Researcher: The target is a helix-turn-helix transcriptional regulator from Pseudomonadota. Its sequence is: MEIREVLALNLRNCRQAQELSQEELAHRAEIDRTYISSLERCVYAASIDVLDRLAHVLGVEAADLLRRPDPGAEPAPTSET

The starting design is a 65-residue minibinder: GPSEEERREFRQYLMEAAQRRIDRLKAQGAEGSIYYRTALRLYRTAAEGPDEEIDRRFRYHPAYQ

Co-folded model of the target and the binder:
């Protein structure tokens, strides 16, 4: 799994586990919503500052967002939809 | 902002949503994951968090109107 895919997966799942829309996460982190969308679609590389702000809002460590998830930790098929 | 009744119902909605995710992650053996920790945090926030945090989340909820 590429590092951008790791970030996208962790970001989406943590955001969804907090019941936050991309728009609300962007608002809280003071980041453009399209930036959040692009990260979750693996289009952009996150800056360290952006990563830190997202981790803070989500209540995790920045390093957690870059950690490869355990196979059993992957969300169920309905987590996105 | 929401009425007291709307806030109470929204807290219940958030707790139920968090519980469903907690149950799913337990079934996957994922209690050690950051996803499980963040679901637990949501549950605690919905159950015990300040009204201001609930009202902020309510503002973005589709059924706010």
């Amino acid at each position: 799994m590429e590092i951008r895919e790791v970030l996208a997966l962790n970001l989406r799942n943590c955001r969804q586990a907090q019941e936050l829309s991309q728009e609300e996460l962007a608002h809280r982190a003071e980041i453009d919503r399209t930036y959040i969308s692009s990260l979750e679609r693996c289009v952009y590389a996150a800056s360290i500052d952006v990563l830190d702000r997202l981790a803070h809002v989500l209540g995790v460590e920045a390093a957690d967002l870059l950690r490869r998830p355990d196979p059993g930790a992957e969300p169920a098929p309905t987590s996105e939809t | 902002g929401p009425s007291e009744e709307e806030r109470r119902e929204f807290r219940q909605y958030l707790m139920e949503a968090a519980q469903r995710r907690i149950d799913r992650l337990k079934a996957q053996g994922a209690e050690g994951s950051i996803y499980y920790r963040t679901a637990l945090r949501l549950y605690r926030t919905a159950a015990e968090g300040p009204d201001e945090e609930i009202d902020r989340r309510f503002r973005y909820h589709p059924a706010y109107q």

Where does it sit?

Modeller: Its three helices meet the target's helical surface around Cys14, Gln18, Arg28 and Asp64, plus neighbouring loops. Every binding verdict here is computed from predicted structures, with nothing measured.

Researcher: In the binder, Arg21 rests against target Ala17, while Thr38 touches target Cys14 and makes a backbone hydrogen bond with Gln18. Does the Arg21Thr + Thr38Tyr variant weaken or strengthen the association?

Modeller: It is predicted to weaken it greatly, with no reliable placement on the target. Tyrosine may be too bulky here, though losing the arginine could also matter.

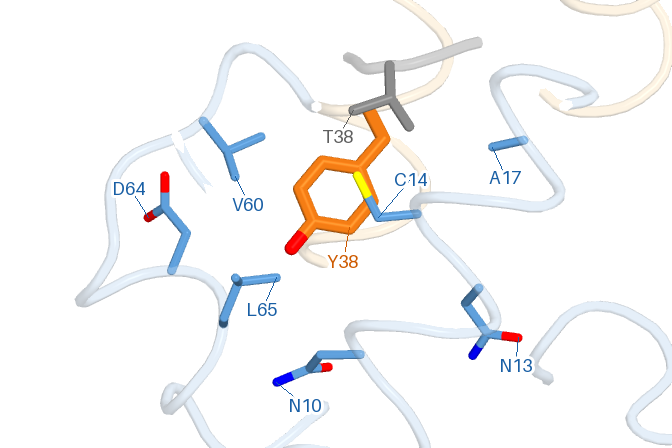
Thr38Tyr, with the old side chain gray, the new one orange, and target residues including Cys14 and Val60 blue. The close-ups each come from a single predicted structure, whose polar contacts are dashed; the text follows the consensus of the predictions, so the two can differ.

Researcher: Binder Ile34 lies against target Asn10, Cys14 and Asp64, sharing Cys14 with binder Thr38. Suppose Ile34Thr + Thr38Ser were introduced. What would happen to binding?

Modeller: It would probably weaken. The pose is uncertain, but smaller, more polar side chains plausibly cover target Cys14 less well.

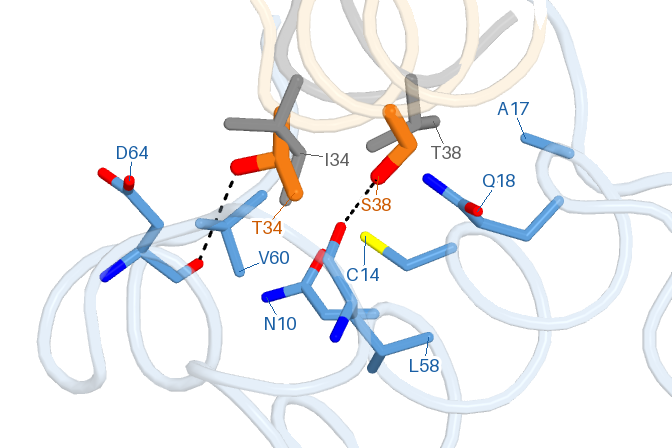
Ile34Thr + Thr38Ser beside target Asn10, Cys14, Gln18 and Asp64.

Researcher: Binder Tyr35 hydrogen-bonds to target Asn10 and Asn13 and touches Cys14 and Ala73. Binder Ala39 grazes target Ala17. Is Tyr35Gln + Ala39Ile favourable or unfavourable?

Modeller: Unfavourable in the prediction, with no dependable pose. Losing the aromatic ring or crowding position 39 could each be responsible.

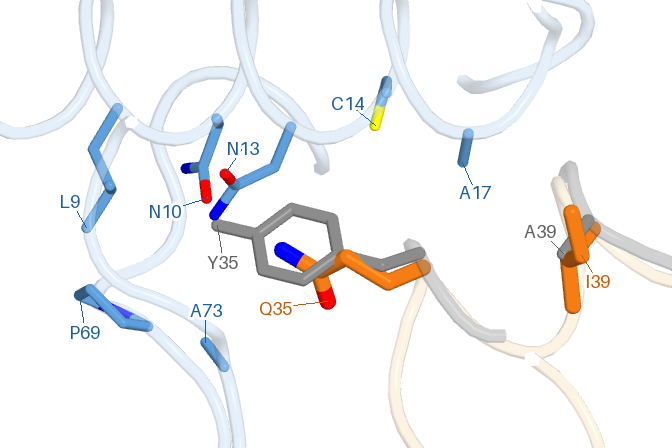
Tyr35Gln + Ala39Ile with target Asn10, Asn13, Cys14 and Ala17.

Researcher: Binder Gln28 brushes the target's tail from Gly72 to Ala76, and binder Tyr60 leans on target Glu24 and His27. Would Gln28Glu + Tyr60Arg be an upgrade?

Modeller: No, more of a wash, as modelled. Arg60 keeps both contacts and forms a salt bridge with target Glu24, while Glu28 only skims the tail. Binder Tyr35 loses its hydrogen bond to target Asn13, perhaps offsetting the gain.

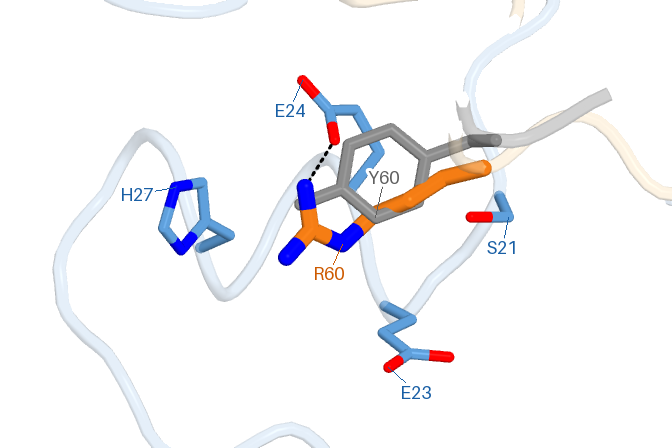
Tyr60Arg near target Glu23, Glu24 and His27.

Researcher: Binder Leu42 sits against target Gln18 and Glu19. Would the Leu42Glu variant bind less well than the incumbent, still the starting design?

Modeller: Yes, less well by prediction, and without a convincing pose. Replacing a hydrophobic contact with a negative charge probably repels target Glu19.

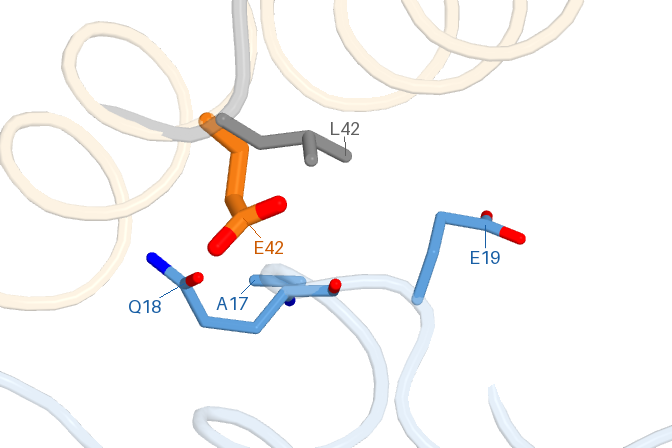
Leu42Glu, overlaid on the earlier design's pose, beside target Ala17, Gln18 and Glu19.

Researcher: Binder Thr38 meets target Cys14 and Gln18, whereas binder Arg59 has no lasting contact. Does Thr38Ala + Arg59Lys improve complementarity?

Modeller: Yes, predicted binding improves, and this becomes the incumbent. Ala38 nestles against target Gln18, Lys59 stays unengaged, and binder Tyr60 gains a hydrogen bond to target His27. Small, helix-friendly alanine may fit better, but neither substitution is tested alone.

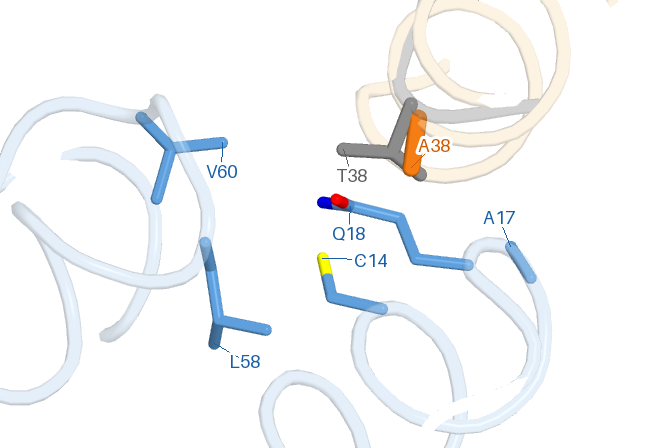
Thr38Ala among target Cys14, Gln18, Leu58 and Val60.

Researcher: Binder Glu53 forms a salt bridge with target Arg28. Does Glu53Trp weaken or strengthen the association?

Modeller: It weakens it sharply in the prediction, leaving no trustworthy pose. Tryptophan is large and neutral, so the likely cost is the lost charge pair, possibly with crowding.

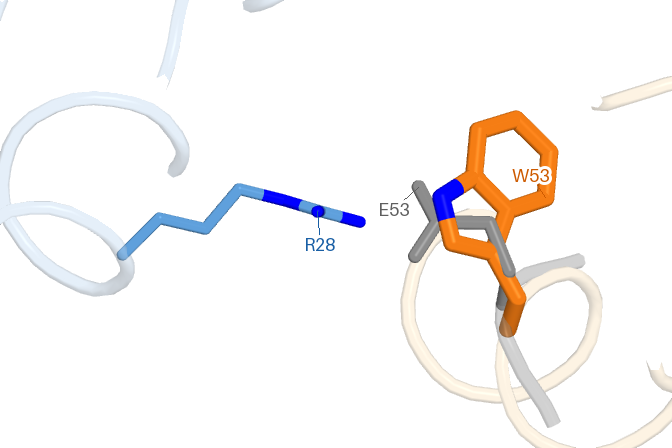
Glu53Trp beside target Arg28.

Researcher: Binder Leu42 covers target Gln18 and Glu19, and binder Arg56 lies against the similarly charged target Arg28. What would happen with Leu42Phe + Arg56His?

Modeller: Binding would probably weaken. Phe42 keeps the same partners and His56 hydrogen-bonds to target Glu24 and Arg28, but binder Tyr60 loses its bond to target His27. These contacts don't clearly explain the decline.

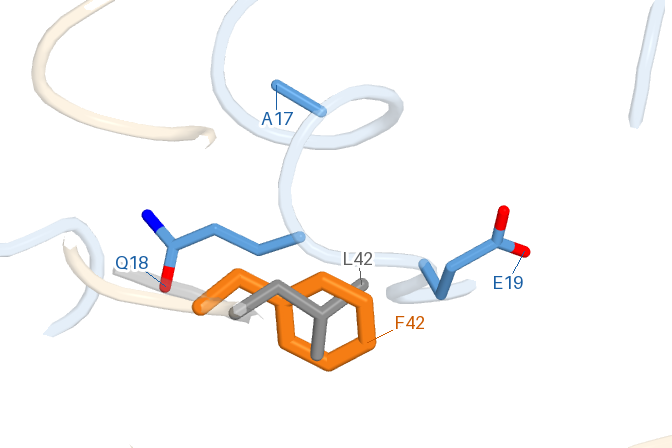
Leu42Phe with target Ala17, Gln18 and Glu19.

Researcher: Binder Arg57, near target Arg28, hydrogen-bonds to the backbone of target Gln18, a residue binder Leu42 also touches. Is Leu42Ala + Arg57Gln favourable or unfavourable?

Modeller: Strongly unfavourable, as computed, with the pose in doubt. Shortening both side chains may remove the grip around target Gln18.

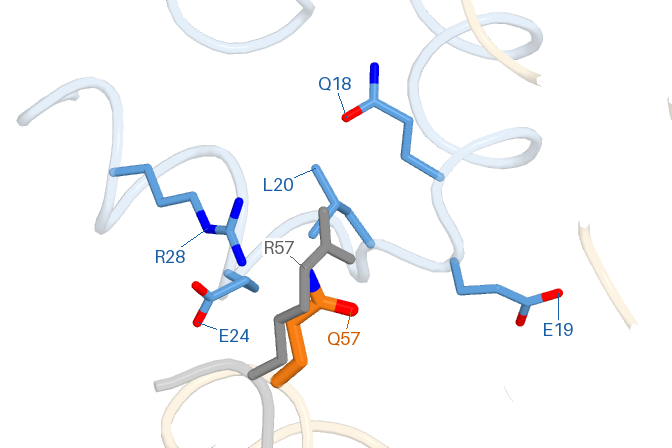
Arg57Gln near target Gln18, Glu19 and Arg28.

Researcher: Alongside that Arg57 bond, binder Tyr60 contacts target Glu23, Glu24 and His27. Suppose someone swapped in Arg57Asn + Tyr60Arg. Would that be an upgrade?

Modeller: No, a predicted downgrade. Asn57 bonds to the backbone of target Glu19 instead, and Arg60 pairs with target Glu23 and Glu24. Binder Arg21 gains a salt bridge to target Glu19, while binder Ala17 and Tyr35 lose some packing. The new charge pairs apparently cannot repay the lost contacts.

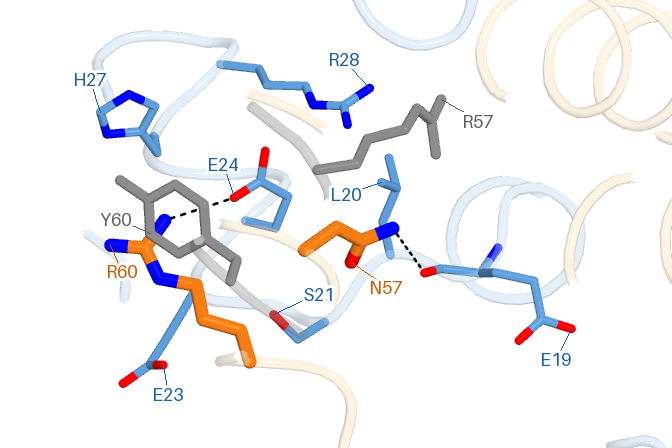
Arg57Asn + Tyr60Arg with target Glu19, Glu23, Glu24 and His27.

Researcher: Tyr60Arg alone replaces the ring that touches those target glutamates and hydrogen-bonds to His27. Would it bind less well than the incumbent?

Modeller: No, it is expected to bind about as well, and the incumbent stays. Arg60 forms salt bridges with target Glu23 and Glu24 and a backbone hydrogen bond with Ser21, seemingly an even trade. That points to Arg57Asn as the previous variant's problem.

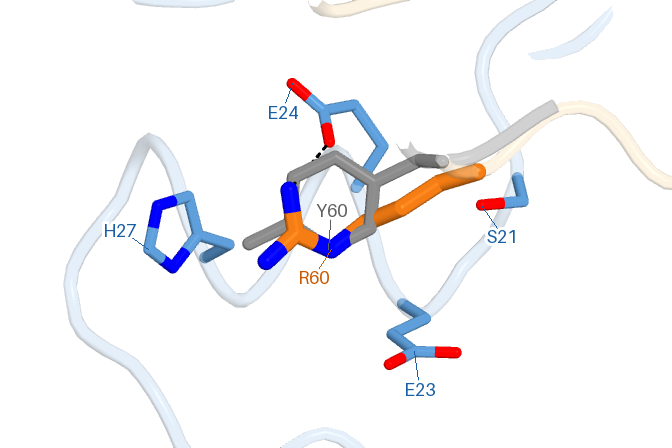
Tyr60Arg beside target Ser21, Glu23, Glu24 and His27.

Researcher: Binder Leu25 and Ala39 only graze target Glu74 and Ala17, respectively. Does Leu25Arg + Ala39Trp improve complementarity?

Modeller: No, modelled binding worsens greatly, and no clear pose emerges. Tryptophan may not fit, or either substitution may disturb the binder's own fold.

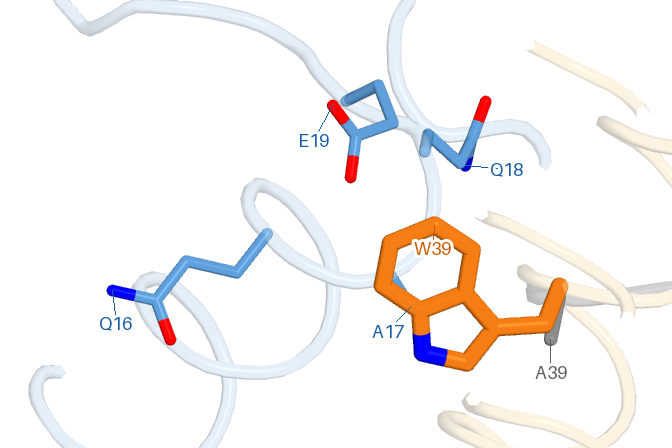
Ala39Trp, overlaid on the earlier design's pose, near target Gln16, Ala17 and Gln18.

Researcher: Binder Arg21 and Arg57 hydrogen-bond to the target's backbone at Gln16 and Gln18, respectively. Does Arg21Lys + Arg57Glu weaken or strengthen the association?

Modeller: It is predicted to weaken it severely, with no reliable pose. Glutamate might seem suited to nearby target Arg28, but it cannot donate arginine's hydrogen bond, which may matter more. Lys21 could share the blame.

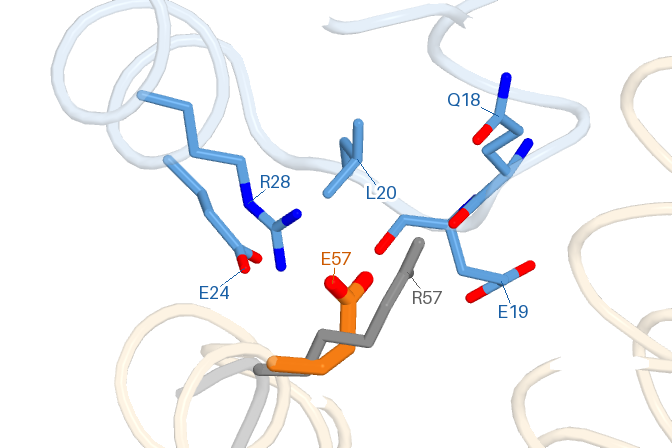
Arg57Glu, overlaid on the earlier design's pose, with target Gln18, Glu24 and Arg28.

Researcher: Binder Met15 has no consistent target contact, and binder Gln28 skims target Gly72, Glu74 and Pro75. Suppose Met15Lys + Gln28Ile were introduced. What would happen?

Modeller: Binding would likely improve, making this the incumbent. Lys15 stays clear of the target, and Ile28 brushes target Pro71 and Gly72. Binder Ser33, Ile34 and Tyr35 all gain contact with target Asp70, although binder Ala30 leaves target Ala73. The tail may settle better, but neither substitution can take sole credit.

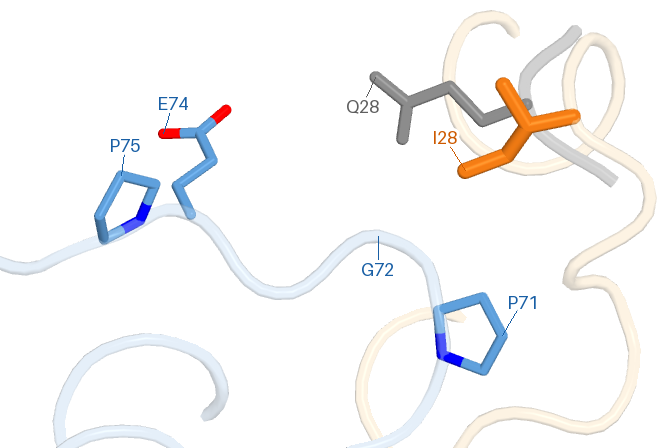
Gln28Ile beside target Pro71, Gly72, Glu74 and Pro75.

Researcher: Binder Ile28 brushes that tail. Binder Ile34 touches target Asn10, Cys14 and Asp64, with a backbone hydrogen bond to Asp70. Is Ile28Phe + Ile34Val favourable or unfavourable?

Modeller: Very unfavourable in the prediction. Phe28 merely grazes target Gly72. Val34 picks up target Val60 but loses Asn10 and Asp70, and binder Ser33 and Tyr35 also release Asp70. Either substitution could be unseating the tail.

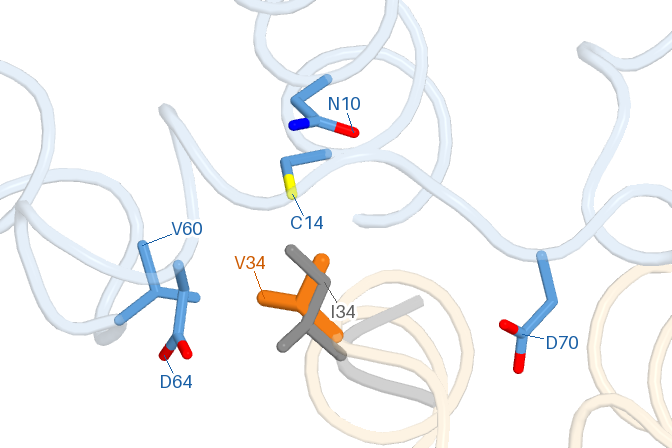
Ile34Val among target Asn10, Cys14, Val60, Asp64 and Asp70.

Researcher: Binder Arg56 still sits near the positive target Arg28. Would swapping in Arg56Glu be an upgrade?

Modeller: Yes, a predicted upgrade, and it is carried forward. Glu56 only lightly touches target Glu24, His27 and Arg28, so the gain probably reflects relief of repulsion, without a steady salt bridge. His56 also removed the positive charge, but Leu42Phe may have masked any benefit.

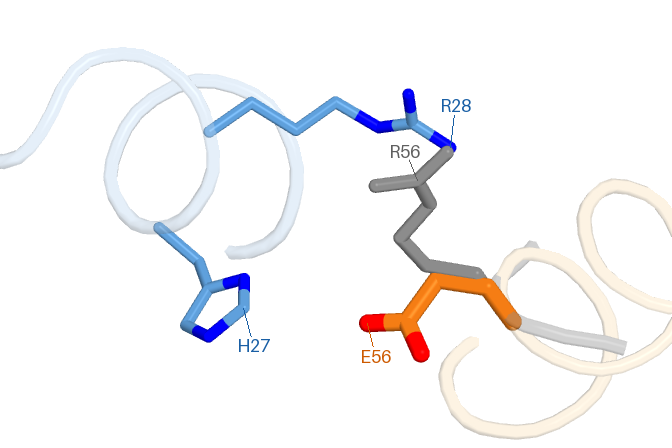
Arg56Glu near target His27 and Arg28.

Researcher: Binder Ile34 keeps its place by target Cys14 and Asp70, and binder Arg57 its bond to target Gln18. Would Ile34His + Arg57Lys bind less well than the incumbent?

Modeller: Yes, far less well as computed, with no credible pose. Histidine may fit isoleucine's niche poorly, and lysine keeps arginine's charge without its hydrogen-bonding geometry. Their effects can't be separated.

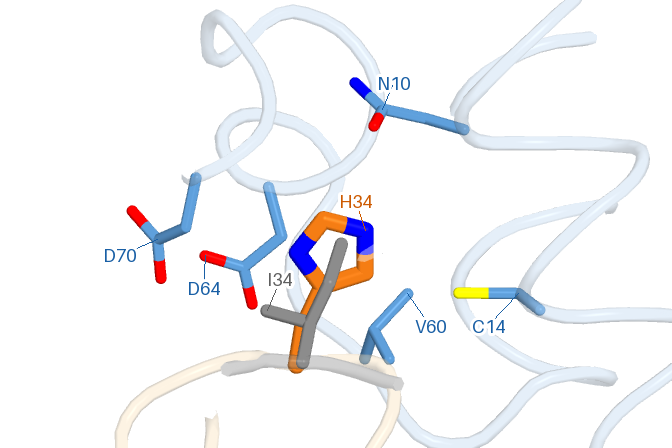
Ile34His with target Asn10, Cys14, Asp64 and Asp70.

Researcher: Which design is best overall?

Modeller: The one carrying Met15Lys + Gln28Ile + Thr38Ala + Arg56Glu + Arg59Lys. It has a confidently modelled interface and is predicted to bind far better than the start: GPSEEERREFRQYLKEAAQRRIDRLKAIGAEGSIYYRAALRLYRTAAEGPDEEIDERFKYHPAYQ

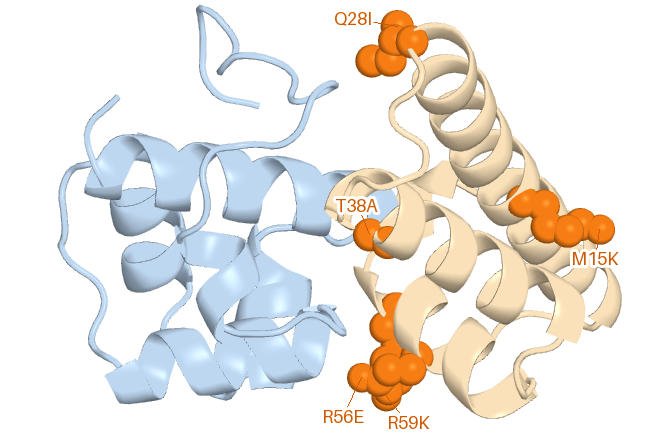
The final complex, with the target pale blue, the binder pale orange, and side chains that differ from the start as orange spheres.

Researcher: What does this target want from a binder?

Modeller: On the binder's second helix, the predictions favour isoleucine at 34 and tyrosine at 35 against target Asn10, Cys14 and Asp70, small alanine at 38, and hydrophobic leucine at 42 over target Gln18 and Glu19. Binder Arg37 pairs with target Asp64, though no variant tests it.

On the third helix, they favour glutamates at 53 and 56 near target Arg28, and arginine at 57 to reach the backbone of target Gln18. Binder position 60 accepts tyrosine or arginine.

They disfavour an acid at 42 and tryptophan at 53. On the weaker evidence of paired substitutions, they also disfavour bulk at 38 or 39 and replacing binder Ile34 or Arg57, even with similar residues.